# Study Guide: A Helical Minibinder on Uracil-DNA Glycosylase

## The two chains and the site

The target is uracil-DNA glycosylase from a Nitrospinota bacterium, an enzyme that removes uracil from DNA. The binder is a small protein of 66 residues.

Target sequence: MADQPAILSKANGNLHANIVFVAEAPGRFGAGRTGIPFHGDKSGDNFETLLAHIGLTRKDVFITNAALCNPLENGNNRRPKTSEIKNCQPFLKKTLDLICPEVVVTLGSTGLQAINLILGTRYQLKDRVAQPLTTPGFILFPLYHPSPRVTNWMRPLAQQKKDFKKIPRSTGE

Starting binder sequence: MRELKAKNLKEAKVNLIDAKMYLILYEFLLKNVFKGPPTPSQQADLNQFKKDVKEAKEDVAFYEAQ

Predicted structure:
Amino acid sequence: MADQPAILSKANGNLHANIVFVAEAPGRFGAGRTGIPFHGDKSGDNFETLLAHIGLTRKDVFITNAALCNPLENGNNRRPKTSEIKNCQPFLKKTLDLICPEVVVTLGSTGLQAINLILGTRYQLKDRVAQPLTTPGFILFPLYHPSPRVTNWMRPLAQQKKDFKKIPRSTGE
Amino acid sequence: MRELKAKNLKEAKVNLIDAKMYLILYEFLLKNVFKGPPTPSQQADLNQFKKDVKEAKEDVAFYEAQ
Repeated sequence: MADQPAILSKANGNLHANIVFVAEAPGRFGAGRTGIPFHGDKSGDNFETLLAHIGLTRKDVFITNAALCNPLENGNNRRPKTSEIKNCQPFLKKTLDLICPEVVVTLGSTGLQAINLILGTRYQLKDRVAQPLTTPGFILFPLYHPSPRVTNWMRPLAQQKKDFKKIPRSTGE
Repeated sequence: MRELKAKNLKEAKVNLIDAKMYLILYEFLLKNVFKGPPTPSQQADLNQFKKDVKEAKEDVAFYEAQ
């Protein structure tokens, strides 16, 4: 963890954003290497494509993770442990309290788990994908992760584009 | 004299708010998540967030004096 790039920087995006994205963790060759959320790997390329599809860029949103450090096993990425997500939960909650977004979009089941822990809920991605959920303080919008493992199997990028179009937006259309 | 980051008073005030928010978040992270003494890397990041607040305050003061 001591060799990780900065966990918090202007590269996380807009502190006044109406939409906050909560993904899983920094990747070894992506954000864990560059310090820029969703940057330097295929998941990041897909995420930028999805944002562009709804007319947004990284500067329009705030991007963070359920776990703040790149979890590795034998030099490769692994899913964060529940204890790691719980240790980061106070920071995630503080971040959301400070930004006060209208919408929190979770990317993957791990991001949804992190929000469930904050809210005391047990939403499941398979039951709630692309469905707005009213919660105290923000609308929760669970989505699949944009990683190639997901886009090649569970949720193709074309479908994820449709999901992104459904993200609640309060500004005039 | 360092180069001003803001182009006008409104931008300087927004930069100050943002710099303060980043510092608040980073101090919270160190206190509540990492705990224990900051590592040298963490201390350098903290110092940079504090410097950003200081410089944003200087920009505001400059434009308020115009």

Every structure and every outcome below is inferred from a structure prediction model; nothing here is measured.

The target's site combines a helix stretch, from Asn87 to Leu98, with loops that include Met1, Ile7 to Ser9, Asn14 to His16, and Leu68 to Cys69. Lys10 and Lys94 add positive charge to a largely greasy surface. The binder meets it mostly with its first helix. Binder Leu25 sits among target Leu8, Phe91, Lys94, Thr95 and Leu98, while binder Phe28 lies on Pro90, Phe91 and Lys94. Nearer the target's loops, binder Asp18 and Tyr22 reach Leu15 and its neighbors.

Each step tests one or more replacements on the template, the best design so far. Try to guess each outcome before reading on.

## Facing the target helix, Pro90 to Leu98

What happens when the starting design takes lysine in place of Glu3, lysine in place of Ile24 and tryptophan in place of Phe28?

The set is predicted to bind more weakly, so the template stays as it was. Position 3 has no steady target contact before or after. Trp28 still lies against target Pro90, Phe91 and Lys94, as Phe28 does, but Lys24 loses the light touch that Ile24 has on target Lys94 and Leu98. A likely factor is that a positive charge suits a spot beside Lys94 poorly, though the step cannot separate the three replacements.

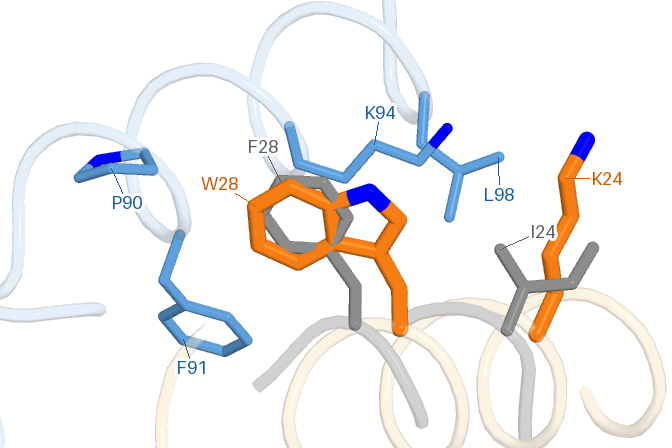
Close-up of tryptophan at position 28 and lysine at position 24, with target Pro90, Phe91, Lys94 and Leu98; the old side chains are gray, the new ones orange and the target's residues blue. Each close-up shows one of several predicted models, with close polar atoms joined by dashes; the text goes by what most predictions agree on, which may be fewer bonds.

How does the same template respond to phenylalanine in place of Ile24, isoleucine in place of Leu25 and tyrosine in place of Phe34?

Predicted binding is greatly reduced, and the template is kept. Before the change, Leu25 fills the greasy patch around target Leu8, Phe91 and Leu98, and Phe34 rests on target Met1 and Ile7. With the replacements, the model no longer places the binder with confidence, so there are no reliable new contacts to explain the loss or to assign it to one residue.

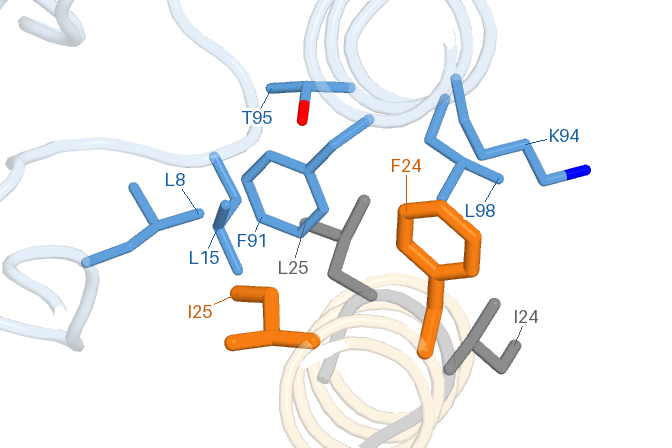
Close-up of isoleucine at position 25 and phenylalanine at position 24, with target Leu8, Leu15, Phe91, Lys94, Thr95 and Leu98.

What if the template takes lysine in place of Met21 and valine in place of Phe28?

This pair is predicted to bind more tightly and becomes the new template. Lys21 still lies along target Leu15 and Leu98, as Met21 does, and its side chain adds a hydrogen bond to the backbone of Leu98. Val28 keeps Phe28's contacts with target Pro90, Phe91 and Lys94 despite being smaller. The added hydrogen bond is a plausible contributor, but the two replacements are not tested apart.

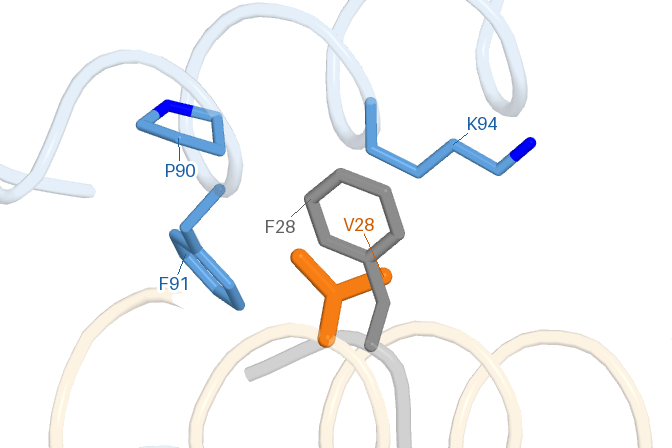
Close-up of valine at position 28, with target Pro90, Phe91 and Lys94.

## Between Leu98 and Pro90

Position 21 now carries lysine. What follows from aspartate there, together with tyrosine in place of Lys5?

The pair is computed to be strongly unfavorable, and the template stands. Lys5 sits near target Lys10, an unhelpful pairing of like charges, yet Tyr5 finds no steady contact to replace it. Asp21 still touches target Leu98 but loses Leu15 and the hydrogen bond to Leu98's backbone. Loss of that bond may account for part of the drop.

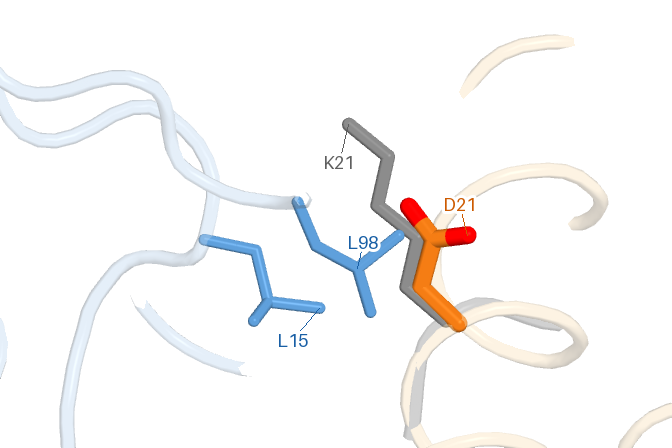
Close-up of aspartate at position 21, with target Leu15 and Leu98.

Can glutamate in place of Asn32, near the target's Pro90, change the outcome by itself?

Yes: it is expected to help, and it joins the template. The local contact hardly explains why, since both Asn32 and Glu32 rest against target Pro90. Elsewhere, the side chain of Lys21 gains a hydrogen bond to the backbone of target Leu15, and that of Tyr22 gains one to the backbone of Ser9. These may contribute, although Asp18 loses its packing on target His16 and Val28 loses Phe91.

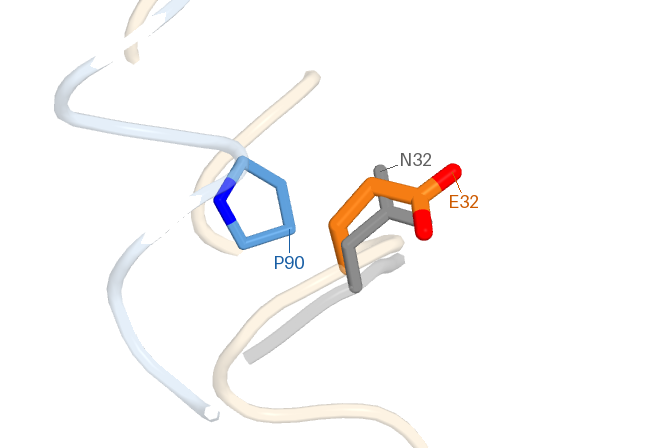
Close-up of glutamate at position 32, with target Pro90.

Val28 now touches only target Lys94. What does tryptophan in its place do, alongside threonine in place of Lys35?

Predicted binding falls sharply, and the template is unchanged. Trp28 actually reaches more of the target, lying on Pro90, Phe91 and Lys94. Meanwhile Glu32 loses Pro90 and Val33 loses Cys88. Tryptophan's bulk may displace these neighbors; position 35 has no steady target contact in either form.

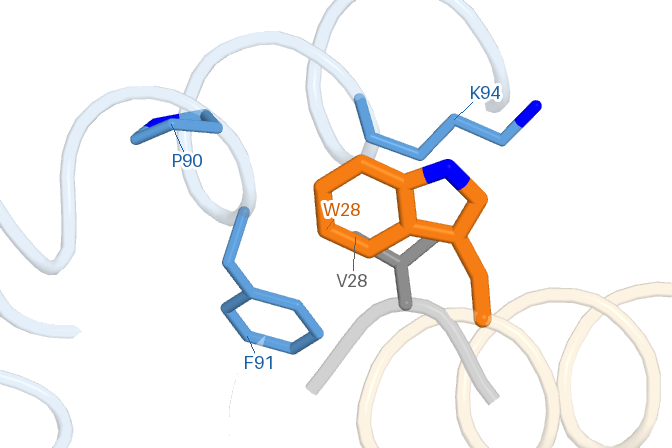
Close-up of tryptophan at position 28, with target Pro90, Phe91 and Lys94.

## Around Leu15 and His16

How does the template fare with arginine in place of Val14 and serine in place of Asp18?

It is predicted to bind more weakly, so neither replacement is kept. Arg14 packs on target His16, which Val14 only grazes. Ser18, however, merely brushes Leu15 and His16, where Asp18 packs on the first and hydrogen-bonds to the second. Lys21 also loses its hydrogen bond to Leu15's backbone. The lost hydrogen bonds plausibly outweigh what Arg14 gains.

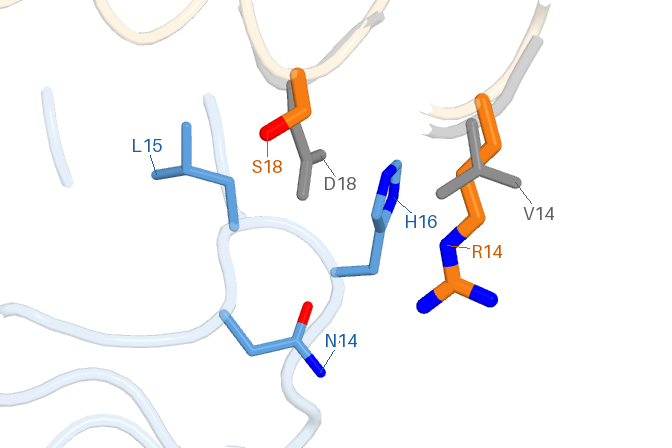
Close-up of serine at position 18 and arginine at position 14, with target Asn14, Leu15 and His16.

What becomes of the template with arginine in place of Leu25 and isoleucine in place of Val33?

The pair is expected to hurt badly, and the template remains. Leu25 packs among target Leu15, Phe91, Lys94, Thr95 and Leu98, and Val33 rests on Cys88. The model finds no trustworthy placement for the changed binder, so its contacts cannot settle the cause. A charged arginine is a poor chemical match for so greasy a patch, which is a reasonable suspicion rather than a finding.

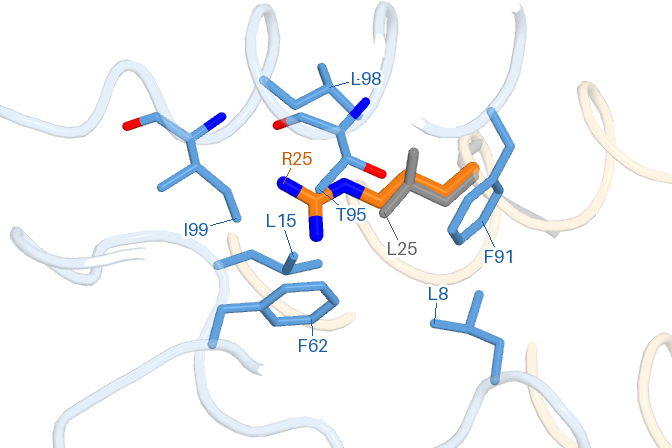
Close-up of arginine at position 25, laid onto the earlier design's pose, with target Leu8, Leu15, Phe62, Phe91, Thr95, Leu98 and Ile99.

What does serine in place of Asp18 do when it is the only replacement?

By itself it is computed to be unfavorable, and Asp18 stays in the template. The losses match those seen when Arg14 came with it: Ser18 only skims target Leu15 and His16, the hydrogen bond to His16 goes, and so does Lys21's bond to Leu15's backbone. In this setting, the smaller, uncharged serine does not seem to make up for aspartate.

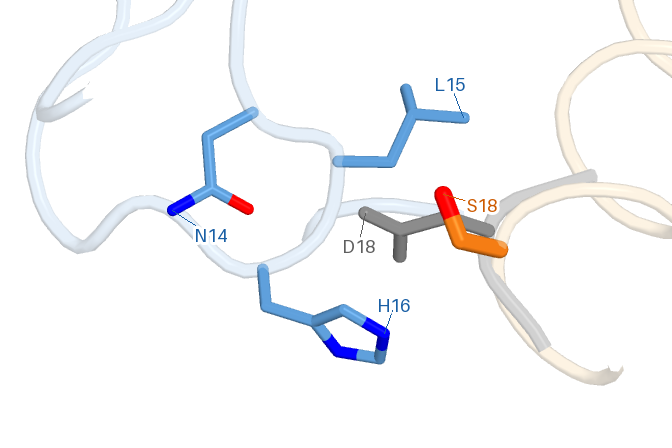
Close-up of serine at position 18, with target Asn14, Leu15 and His16.

Now combine arginine in place of Val14 and serine in place of Asp18 with leucine in place of Tyr22. What is the result?

Together they are predicted to bind more tightly, and all three enter the template. Leu22 gives up Tyr22's hydrogen bonds to the backbone of target Ser9 and Gly13, along with its packing on Ser9 and Phe62, but keeps Leu8, Lys10 and Leu15. Ser18 now packs on Leu15 and hydrogen-bonds to His16, and Arg14's own backbone also bonds to His16. Since the other two replacements fail without Leu22, leucine makes the difference in this combination; perhaps its smaller size lets the neighbors settle.

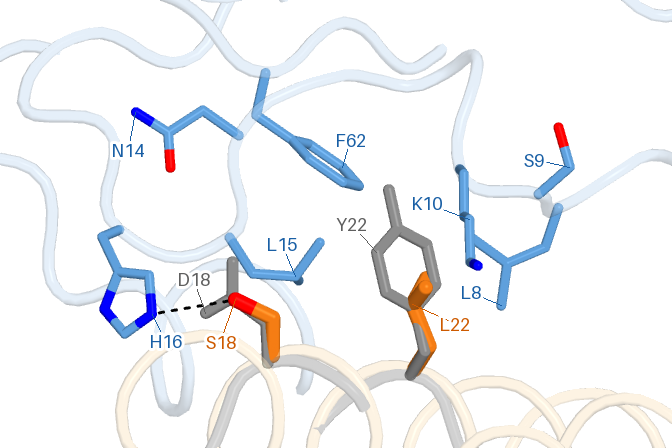
Close-up of leucine at position 22 and serine at position 18, with target Leu8, Ser9, Lys10, Asn14, Leu15, His16 and Phe62.

With serine now at position 18, what does phenylalanine in its place do?

Predicted binding is much reduced, and Ser18 is retained. Phe18 packs on target Lys10, Asn14 and Leu15, but the hydrogen bond to His16 disappears, as does Lys21's bond to Leu15's backbone. Phenylalanine's side chain cannot form a conventional hydrogen bond, which likely matters here.

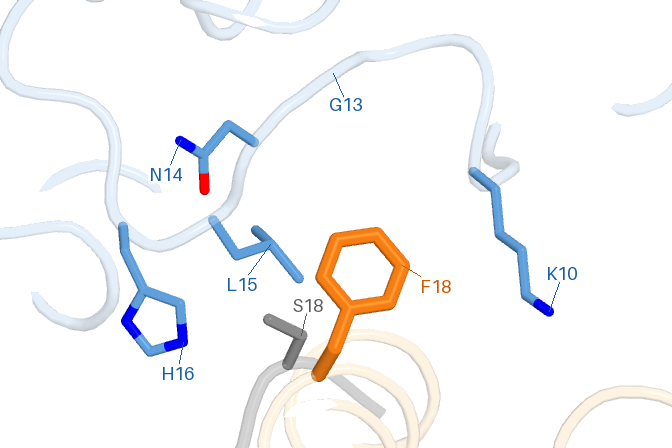
Close-up of phenylalanine at position 18, with target Lys10, Gly13, Asn14, Leu15 and His16.

## Along helix 1, from Leu8 to Leu98

What should one expect from leucine in place of Lys5 and glutamate in place of Lys21?

The pair is predicted to bind far more weakly, leaving the template as it is. Leu5 makes no steady target contact. Glu21 only grazes Leu15, His16 and Leu98, whereas Lys21 packs on both leucines and hydrogen-bonds to their backbones. Arg14's backbone bond to target His16 is lost too. The missing lysine bonds offer a likely partial explanation.

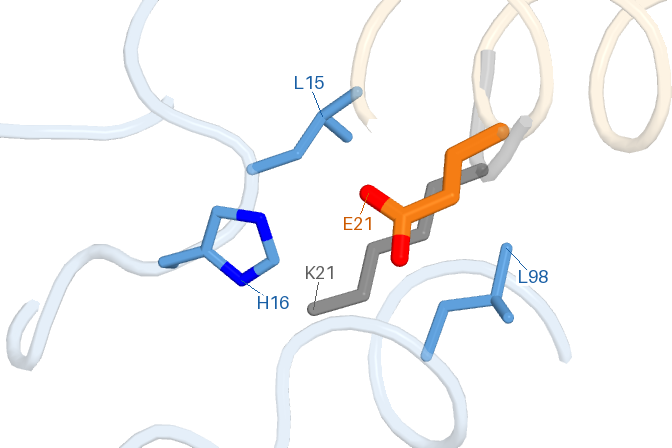
Close-up of glutamate at position 21, with target Leu15, His16 and Leu98.

Does leucine in place of Ile17 matter beside the target's His16?

Predicted binding is essentially unchanged, and the template keeps Ile17. Either side chain packs on His16, and the two are alike in size and greasiness, which fits the result. Farther along, Phe34 trades target Met1 for Cys69 with no evident net effect.

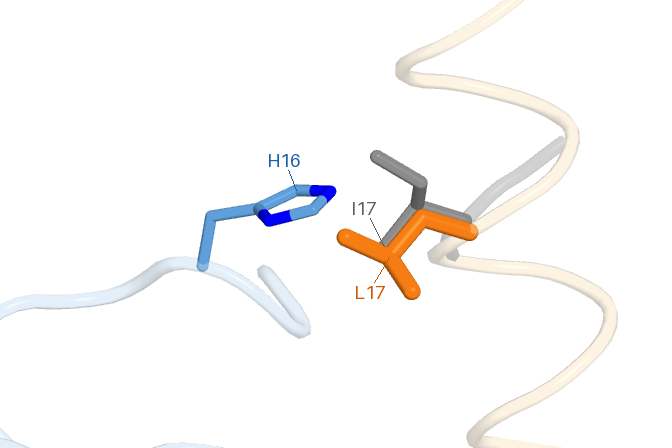
Close-up of leucine at position 17, with target His16.

What does alanine in place of Lys21 reveal when nothing else changes?

It is expected to hurt, so Lys21 remains. Ala21 still packs on target Leu15 but loses Leu98 and both backbone hydrogen bonds. Alanine's short, nonpolar side chain cannot make those bonds, the simplest reading of the drop.

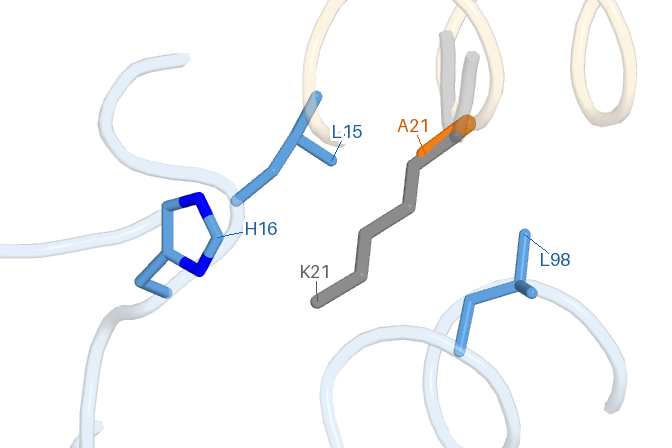
Close-up of alanine at position 21, with target Leu15, His16 and Leu98.

How does the template take serine in place of Lys21, valine in place of Leu25 and aspartate in place of Val28?

The trio is computed to be highly unfavorable, and none of it is carried forward. It alters Lys21's hydrogen-bonding position, Leu25's place among target Phe91, Lys94, Thr95 and Leu98, and Val28's contact with Lys94. The model offers no dependable placement afterward, so the share owed to each replacement stays unknown.

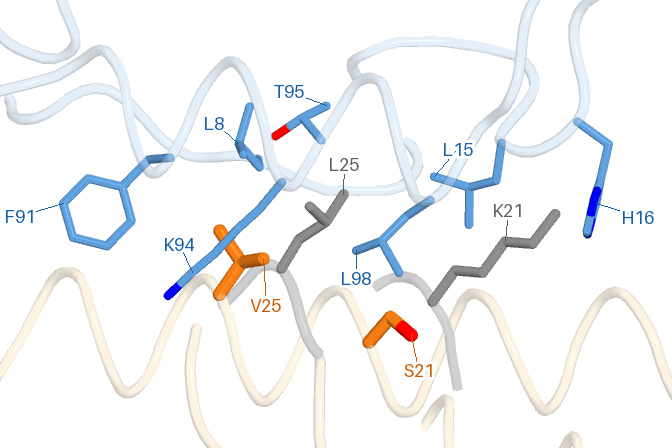
Close-up of valine at position 25 and serine at position 21, with target Leu8, Leu15, His16, Phe91, Lys94, Thr95 and Leu98.

What if valine takes the place of Lys21 and tryptophan the place of Phe34?

The outcome is a large predicted loss of binding, and the template holds. Val21 still packs on target Leu15 and Leu98 but makes no hydrogen bonds to them. Trp34 leaves Met1 and Ile7 for Cys69. Losing lysine's polar contacts probably contributes, though tryptophan's share is not isolated.

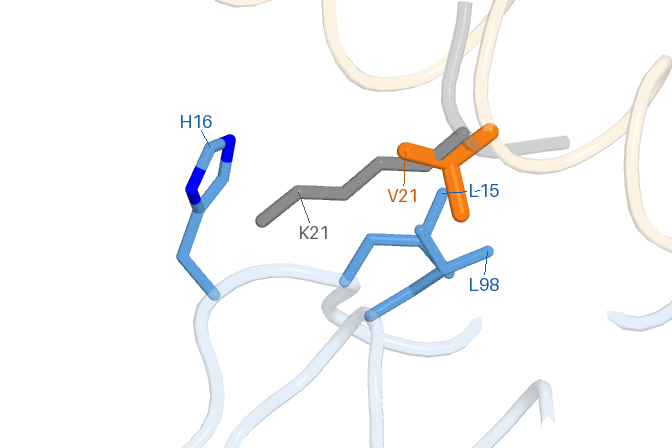
Close-up of valine at position 21, with target Leu15, His16 and Leu98.

Does phenylalanine in place of Tyr26, next to the target's Leu8, alter the outcome?

It leaves predicted binding about the same, and the template keeps Tyr26. Both aromatic rings pack on Leu8, so the tyrosine's hydroxyl appears to add little here.

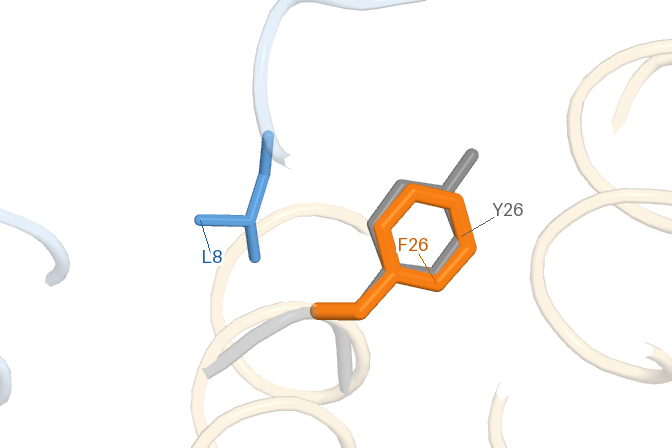
Close-up of phenylalanine at position 26, with target Leu8.

## The finished interface and what this target wants

The best design is the template that gained Arg14, Ser18 and Leu22, on top of Lys21, Val28 and Glu32. It is predicted to bind far more tightly than the starting design.

Final binder sequence: MRELKAKNLKEAKRNLISAKKLLILYEVLLKEVFKGPPTPSQQADLNQFKKDVKEAKEDVAFYEAQ

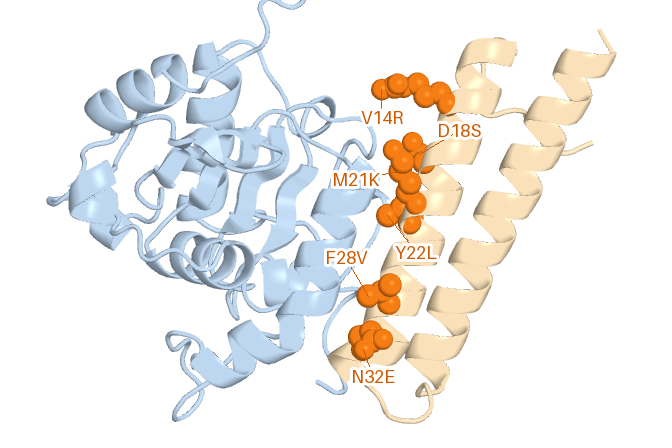
The whole final complex, with the target pale blue, the binder pale orange and the side chains that differ from the start shown as orange spheres.

The predictions favor a greasy helix face with a few well-placed polar groups. Position 21 carries the clearest lesson: it wants lysine, long enough to pack on target Leu15 and Leu98 while hydrogen-bonding to their backbones. Alanine alone weakens the prediction, and acidic, serine or valine replacements appear only in losing combinations.

Position 25 is best left as leucine against Phe91, Thr95 and Leu98, although its replacements are never tested alone. Position 28 seems to suit a modest greasy side chain such as valine; tryptophan there appears only in losing sets. Phe34 likewise has no successful substitute, again without an isolated test. Glutamate at position 32 is favored on its own, for reasons the contacts leave partly open.

Near Leu15 and His16, positions 14, 18 and 22 should be judged together. Serine at 18 is unfavorable while Tyr22 is present but belongs to the favored set with Arg14 and Leu22, and bulky phenylalanine at 18 is best avoided. Positions 17 and 26 tolerate close relatives: isoleucine or leucine at the first, tyrosine or phenylalanine at the second.